# Swapping residues in a minibinder against a MarR family regulator

The target is a MarR family transcriptional regulator from Micrococcales.

Target sequence: MGDSENDRAFILKAWRAYIESSGRLVAELEHRMKTASGLDMGDFNMLLLLSEAPDERMRMGELARELAFAPGRLTYRATNLAKRGWIERKASGSDKRGIWAILTTDGRRVLRKARPLHARLVDELMIDHLDRSQAEVMLEVFTSLNNRMRGLSDEPAQKSRISG

Starting binder: DDDDDFDEDEYEALLEFLEMFVDDIAEDPDNREAAKRLLELFANSSVEELEMYMFFFFEMEDEEDNDPEEFERKVKEHMQ

Here is the predicted structure of the unmutated complex.
């Protein structure tokens, strides 16, 4: 048994720890956010993204891409948020045609209440347990991963390799 | 039980969204025949087909291509 086999086994163990812990973290965040604010993470993320966009609006296609939602999930969630009065949907008319999602005053208010709750949970569950060097490694690894995943989404030939 | 309702609600949300697009283009009289054809197409489509049409719509949005007849052509070519 060589050093490369030992390195691979160690890296595989780290990979399993990541997969298992990330699933548990996401589930806990979703549970706590829903209980404390009535928002699930998808709703929160959509409102947050709109609040950070110019004029607090985004085209639906851009929103789907940024949230990594399939169109069906995006449109269903957008419909529900619109029914609650937290976003508005508008067709853009004859110039640069598209359908926009627009954050409303009520959506902004809901987000303002939910953001500090979310921030506190993230601190409690994750940030308070990391030091600078651990965060630097995480940033390097996961930025690289995100770039590779976005590249696969943009390349039709690469998409067939993911479907496995 | 709620999961079954979710699938049906997703179909309606996709259809509603695509109808918003069609209603917008139909305000131009030159697009009314294309709009009519698209409504008939959407009404006869499965949720999987509607989701595919949404991918094409988002792609055309990003390319700022607003030609409804080009959208229709892309959709029909992909169905074959």
């Amino acid at each position: 048994m060589g050093d490369s086999e030992n390195d691979r086994a160690f890296i595989l163990k780290a990979w399993r720890a990541y997969i298992e812990s990330s699933g548990r973290l996401v589930a806990e965040l979703e549970h706590r956010m829903k209980t404390a604010s009535g928002l699930d993470m998808g709703d929160f993320n959509m409102l947050l993204l709109l609040s950070e966009a110019p004029d607090e609006r985004m085209r639906m296609g851009e929103l789907a891409r940024e949230l990594a939602f399939a169109p069906g999930r995006l449109t269903y969630r957008a419909t529900n948020l619109a029914k609650r009065g937290w976003i508005e949907r508008k067709a853009s008319g004859s110039d640069k045609r598209g359908i926009w999602a627009i954050l409303t005053t009520d959506g902004r208010r809901v987000l303002r209440k939910a953001r500090p709750l979310h921030a506190r949970l993230v601190d409690e569950l994750m940030i308070d347990h990391l030091d600078r060097s651990q965060a630097e490694v995480m940033l390097e690894v996961f930025t690289s991963l995100n770039n590779r995943m976005r590249g696969l989404s943009d390349e039709p030939a690469q998409k067939s390799r993911i479907s496995g | 039980d709620d999961d079954d309702d979710f699938d049906e609600d997703e179909y309606e949300a996709l259809l509603e969204f695509l109808e918003m697009f069609v209603d917008d283009i139909a305000e131009d009289p030159d697009n009314r025949e294309a709009a009519k054809r698209l409504l008939e197409l959407f009404a006869n489509s499965s949720v999987e087909e509607l989701e595919m049409y949404m991918f094409f719509f988002f792609e055309m949005e990003d390319e700022e291509d607003n030609d409804p007849e080009e959208f229709e052509r892309k959709v029909k070519e992909h169905m074959q």

Nothing here is measured in a lab; every structure and every effect on binding is a computed prediction.

## M to Y at position 54

Binder M54, in helix 3, rests against target P71. With tyrosine there, predicted binding is much weaker, and the model cannot place the binder reliably. A rigid, bulky ring may not fit where the flexible methionine does.

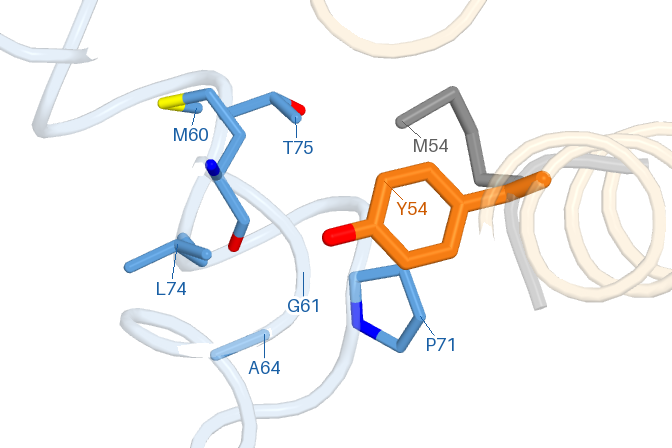
M to Y at position 54 near target P71, L74 and T75, with the old side chain gray, the new one orange and target residues blue. These views use one predicted model apiece and draw its polar contacts as dashes; the description keeps to bonds found in a majority of the models.

## A to Y at position 13

Binder A13, in helix 1, lies against target T75 and Y76. The swap is predicted to be tolerated, without benefit. Tyrosine keeps both contacts and reaches target T79, so there seems to be room here but little to gain. The starting sequence remains the working design.

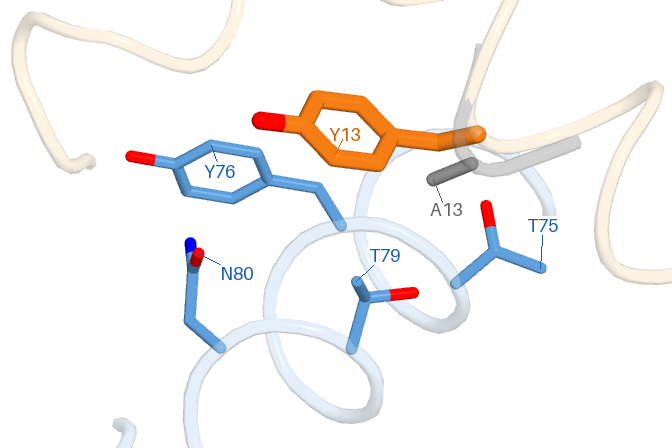
A to Y at position 13, beside target T75, Y76 and T79.

## L to V at position 14, E to N at 51, D to N at 62, N to I at 66

Binder L14 touches target P71, G72 and T75, while E51 meets P71 and hydrogen-bonds to the G72 backbone. Binder D62 has no steady partner, and N66 leans on target R97. Together the swaps give a predicted gain, and this variant becomes the working design.

Binder V14 and N51 make fewer contacts, but N62 now hydrogen-bonds to target R65 and the E62 backbone, and I66 pairs backbone to backbone with target R97. Binder E61 also gains a salt bridge to target R59. This added anchoring may explain the gain, though no single swap can be credited.

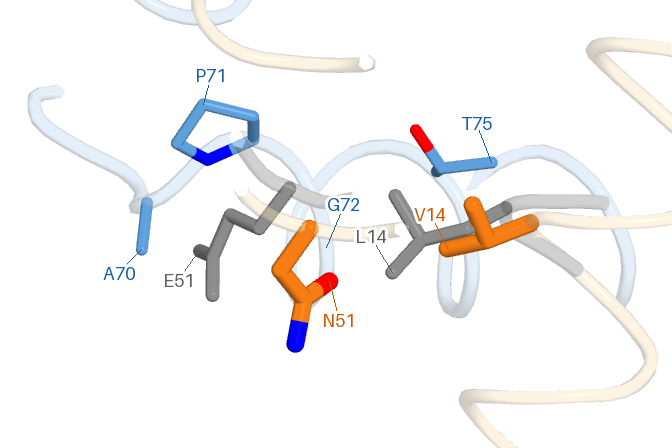
L to V at position 14 and E to N at 51, near target P71, G72 and T75.

## D to Y at position 9, E to K at 10, F to Q at 17, I to P at 25

In helix 1, binder D9 touches target Y76, E10 touches G72, F17 sits against M60, T75 and I99, and I25 grazes R97. The predicted loss is large, with no dependable docking. Glutamine would put a polar group on a largely hydrophobic patch and proline could disrupt the helix, but the effects cannot be separated.

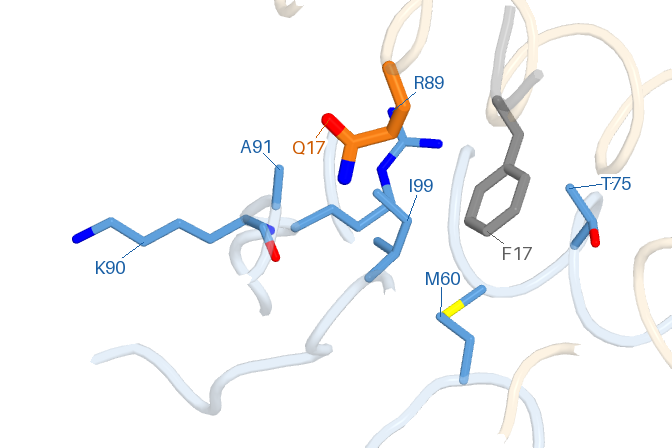
F to Q at position 17, laid onto the earlier design's pose, near target M60, T75 and I99.

## D to E at position 24

Binder D24 touches target A91. Lengthening it is expected to reduce affinity. Glutamate keeps that contact, but farther away binder E64 lets go of target K96, and binder E61 loses its hydrogen bond to the target M60 backbone. The local contacts do not explain this.

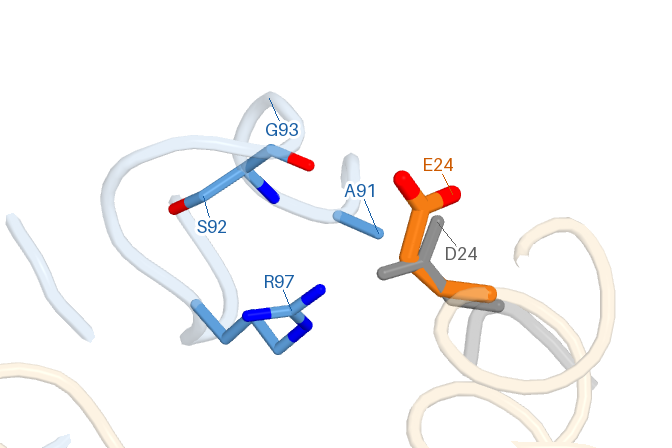
D to E at position 24, near target A91, G93 and R97.

## A to G at position 13, E to Q at 16, F to E at 55, E to D at 64

Binder A13 meets target Y76 and T79, and F55 brushes P71. Binder E16 and E64 form salt bridges with target R89 and K96, respectively. Predicted binding is weaker. Binder G13 hardly reaches the target, Q16 trades its salt bridge for a hydrogen bond, and E55 lies against target P71. Binder D64 keeps its bridge but loses a backbone hydrogen bond to target R59. Several small losses may add up.

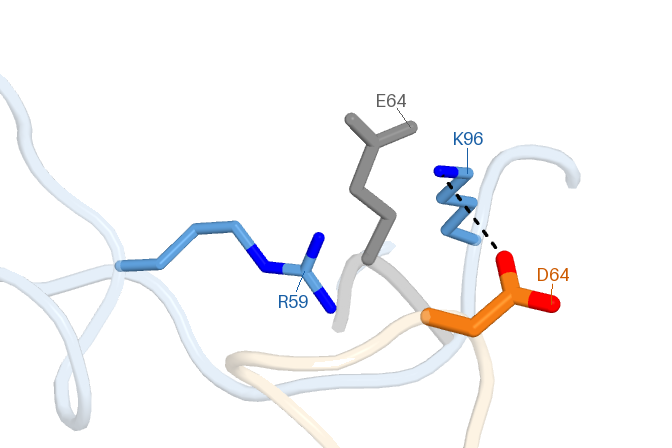
E to D at position 64, with target R59 and K96.

## F to Y at position 6, F to I at 17, D to Y at 24, D to E at 65

Binder F6 touches target Y76, F17 covers the M60, T75 and I99 patch, and D24 meets A91. Binder D65 contacts target K96 and the R97 backbone. The combination is predicted to be damaging.

Binder Y6 shifts to target R73, I17 holds the patch, and Y24 spreads over target A91, S92, G93 and K96. However, binder E65 loses the backbone hydrogen bond, E61 loses its salt bridge, and N62 loosens. The new contacts apparently cannot make up for this.

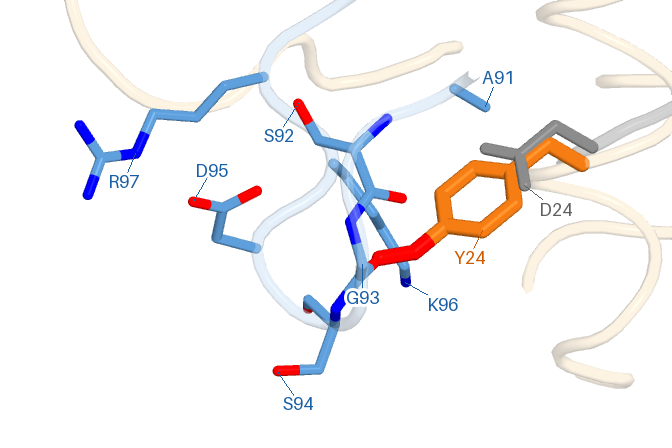
D to Y at position 24, alongside target A91 through R97.

## F to V at position 6, A to I at 13, M to D at 54, E to Y at 61

Binder F6 and A13 rest on target Y76, and M54 skims P71 and T75. Binder E61 bridges to target R59 and hydrogen-bonds to the backbone of target M60, G61 and I99. This variant is expected to reduce affinity sharply, and its placement is uncertain. Tyrosine cannot reproduce that carboxylate network, a plausible cause, although aspartate at 54 could also hurt.

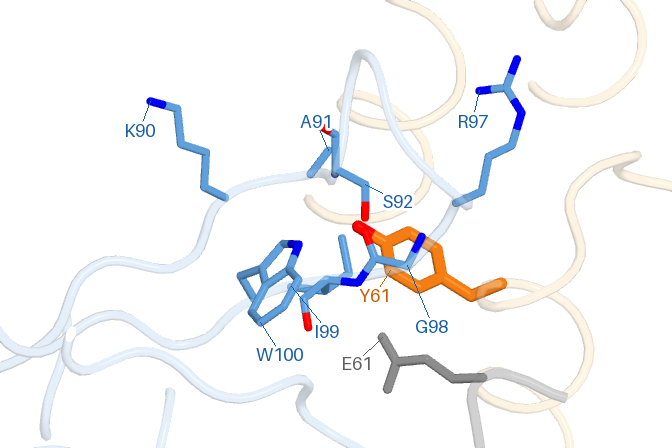
E to Y at position 61, laid onto the earlier design's pose, near target R97, G98 and I99.

## F to A at position 21

Binder F21 lies against target R97. Removing the ring brings a predicted loss. Alanine only grazes target I99, and binder E61 and E64 both lose bonds to target R59. The ring may brace this part of the interface.

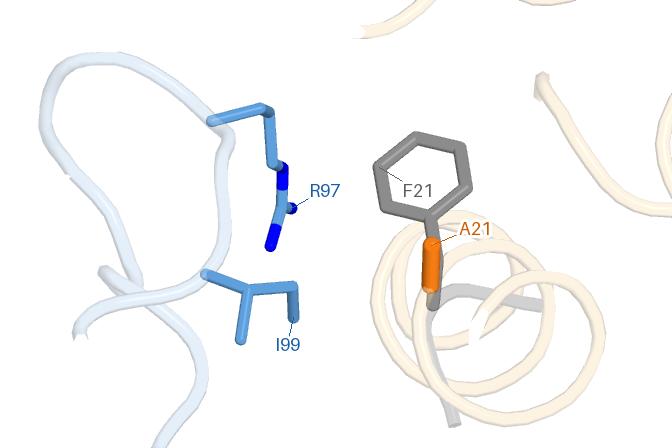
F to A at position 21, with target R97 and I99.

## A to R at position 13, D to S at 24, F to L at 55, N to Q at 62

Binder A13 meets target Y76 and T79, D24 meets A91, and F55 brushes P71. Binder N62 engages target G61, E62 and R65. Predicted binding is weaker. The first three positions keep their partners, but binder Q62 holds only target R65, and binder E61 loses its salt bridge. The longer amide may be poorly placed to reach the target backbone.

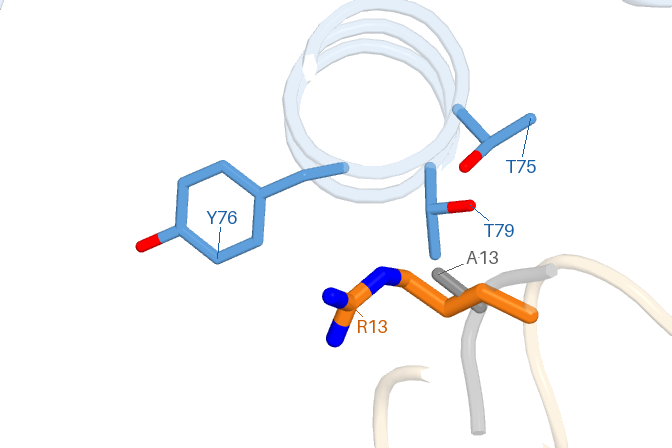
A to R at position 13, beside target T75, Y76 and T79.

## V to D at position 14, F to I at 17, F to E at 21, E to I at 61

Binder V14, F17 and F21 cover target T75, M60, I99 and R97 between them, and E61 holds its network around target R59. The swaps are predicted to be severely damaging, leaving no trustworthy complex. Putting charges on the nonpolar face while removing the anchoring carboxylate probably mismatches both surfaces.

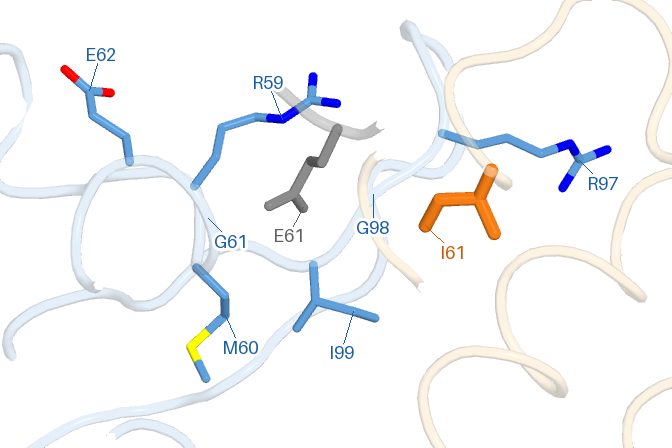
E to I at position 61, laid onto the earlier design's pose, near target R59, G61 and I99.

## F to A at position 55

Binder F55 makes only glancing contact with target P71. Trimming it is expected to enhance affinity, and the variant becomes the working design. Alanine touches the proline just as lightly, so contacts do not explain the gain. Perhaps less bulk lets helix 3 settle more easily.

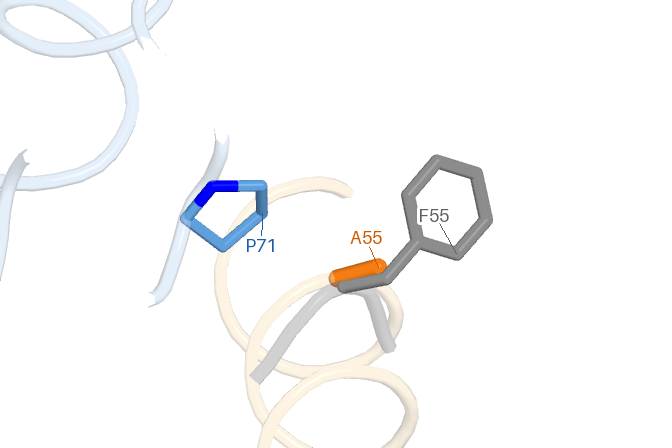
F to A at position 55, next to target P71.

## F to A at position 21, with A55 present

Binder F21 still rests on target R97. This time the predicted loss is large. Alanine touches target I99 instead, binder E61 again loses its salt bridge, and binder D65 leaves target K96. The repeat supports a bracing role for the ring.

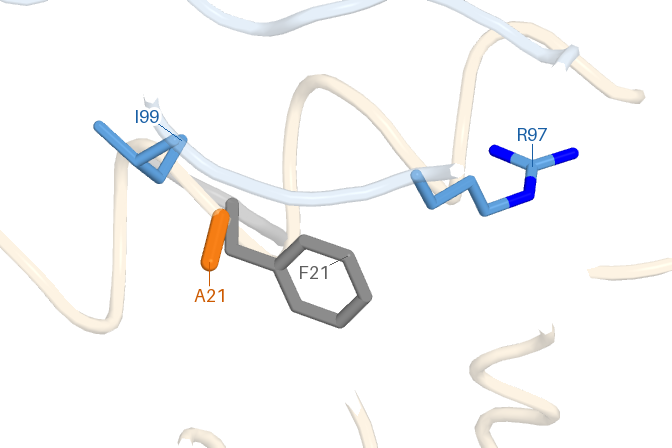
F to A at position 21, near target R97 and I99.

## D to E at position 24, with A55 present

Binder D24 now touches target A91, hydrogen-bonds to the G93 backbone and bridges to R97. Predicted binding is essentially unchanged. Glutamate gives up both polar bonds but touches target A91 and S92, while binder F21 gains target G98 and I99. The trade seems even, and the swap is not kept.

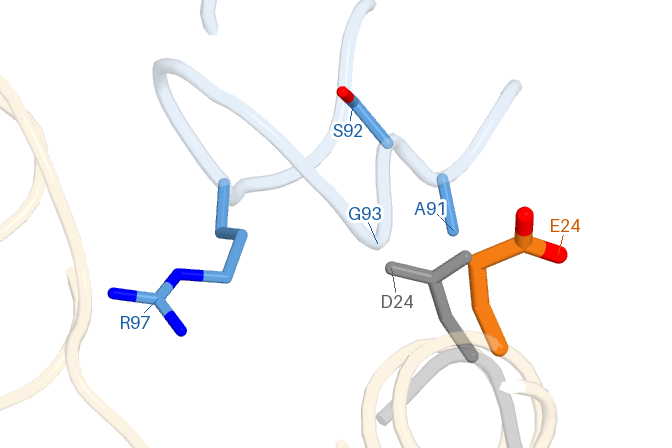
D to E at position 24, with target A91, S92, G93 and R97.

## I to L at position 25, F to M at 58, E to Q at 61, D to I at 65

Binder I25 touches target R97, and F58 nestles among target M60, G61, A64, P71 and L74. Binder E61 holds its network, and D65 engages target K96 and R97. Predicted binding is far weaker, and no convincing arrangement emerges. Losing a well-seated ring and two negative charges near basic residues offers several possible causes.

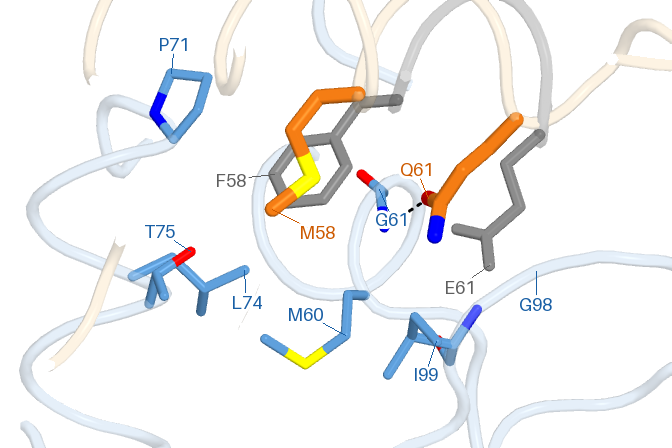
E to Q at position 61 and F to M at 58, near target M60, G61, P71 and I99.

## D to E at position 24, I to V at 25, M to L at 54, F to T at 57

Binder D24 and I25 both reach target R97, M54 skims P71 and T75, and F57 covers I99. The result is a predicted loss. Binder L54 settles on target P71, but E24 drops the R97 bridge, V25 and T57 have no lasting partners, and E61 loses its salt bridge. Reduced nonpolar coverage is a likely contributor.

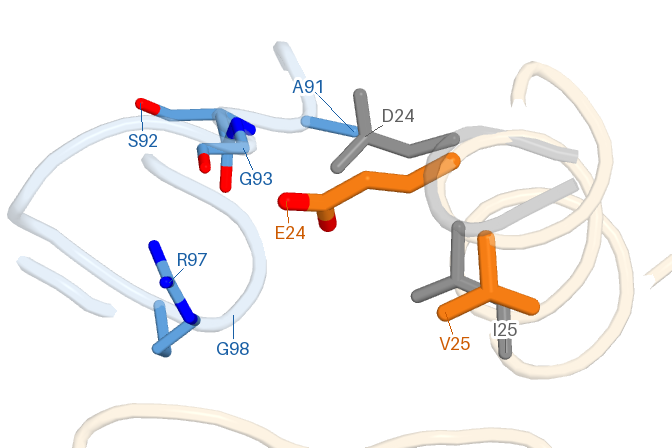
D to E at position 24 and I to V at 25, near target A91, G93 and R97.

## E to M at position 10, D to E at 24, L to I at 41, M to I at 54

Binder E10 touches target G72, D24 engages A91, G93 and R97, and M54 skims P71 and T75. Binder L41, in helix 2, has no steady target contact. The set is predicted to be advantageous and becomes the working design.

Binder M10 extends to target Y76, E24 lies along A91, S92 and G93, and I54 and A55 both rest on P71. Binder I41 stays off the interface. Better nonpolar packing may be responsible, since glutamate at 24 never helps alone.

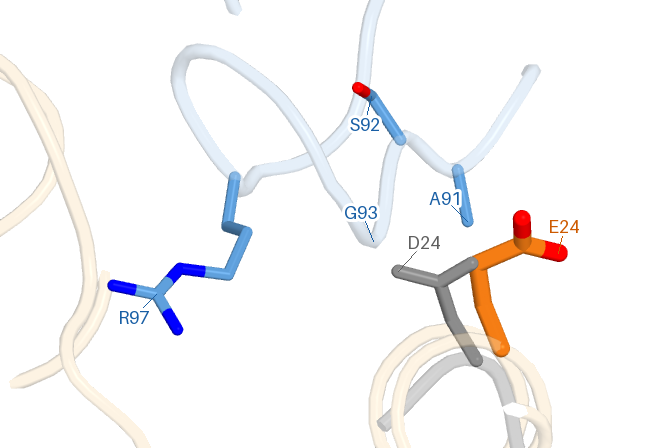
D to E at position 24, beside target A91, S92 and G93.

## D to E at position 9, N to A at 62, D to E at 65, D to H at 67

Binder D9 touches target Y76, and N62 hydrogen-bonds to the backbone of target G61 and E62. Binder D65 and D67 both form salt bridges with target R97. These swaps are expected to reduce affinity. Binder E9 gains a hydrogen bond to target Y76, but A62 loses its backbone bonds and both bridges disappear, which probably outweighs it.

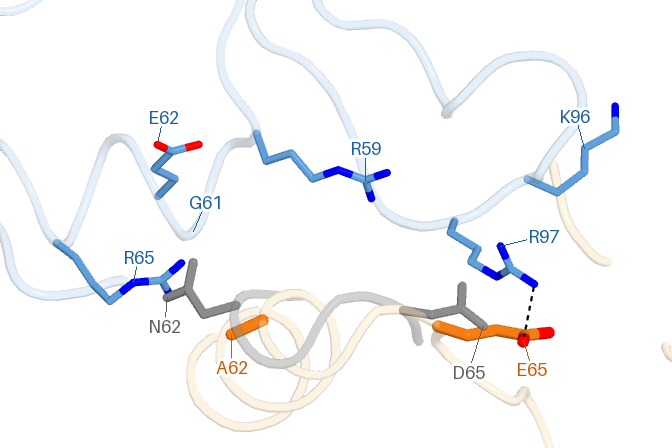
D to E at position 65 and N to A at 62, near target G61, E62, K96 and R97.

## The best design

The best design carries M10, V14, E24, I41, N51, I54, A55, N62 and I66. Its predicted binding is much stronger than the starting binder's, and its interface is modelled with confidence.

Final sequence: DDDDDFDEDMYEAVLEFLEMFVDEIAEDPDNREAAKRLLEIFANSSVEELNMYIAFFFEMENEEDIDPEEFERKVKEHMQ

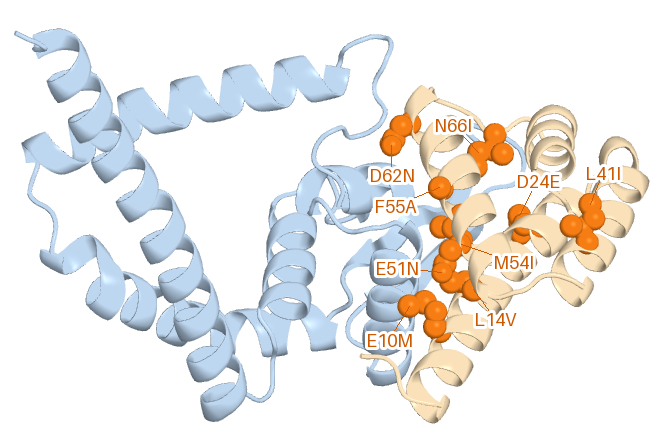
The final complex, with the target pale blue, the binder pale orange and side chains that differ from the start as orange spheres.

## What this target wants

The predictions favor a nonpolar core, with binder F17, M20, F57 and F58 covering the surface around target M60 and I99, and F21 against target R97, G98 and I99. The ring at 21 has the most direct support, since removing it alone is predicted to be damaging in both backgrounds. Near target P71, the predictions favor an aliphatic residue at binder position 54 and a small one at 55, and disfavor tyrosine at 54.

They also favor acids facing the target's basic residues: binder E16 for R89, E61 for R59, E64 for K96, and D65 and D67 for R97. Binder E61 and N62 add hydrogen bonds to the target backbone. Every variant replacing E61 shows a large predicted loss, though always alongside other swaps.

Binder position 13 accepts alanine or tyrosine, and the choice of acid at 24 depends on context. The predictions argue against polar groups in the core and against giving up the acidic anchors, even when contacts are gained elsewhere.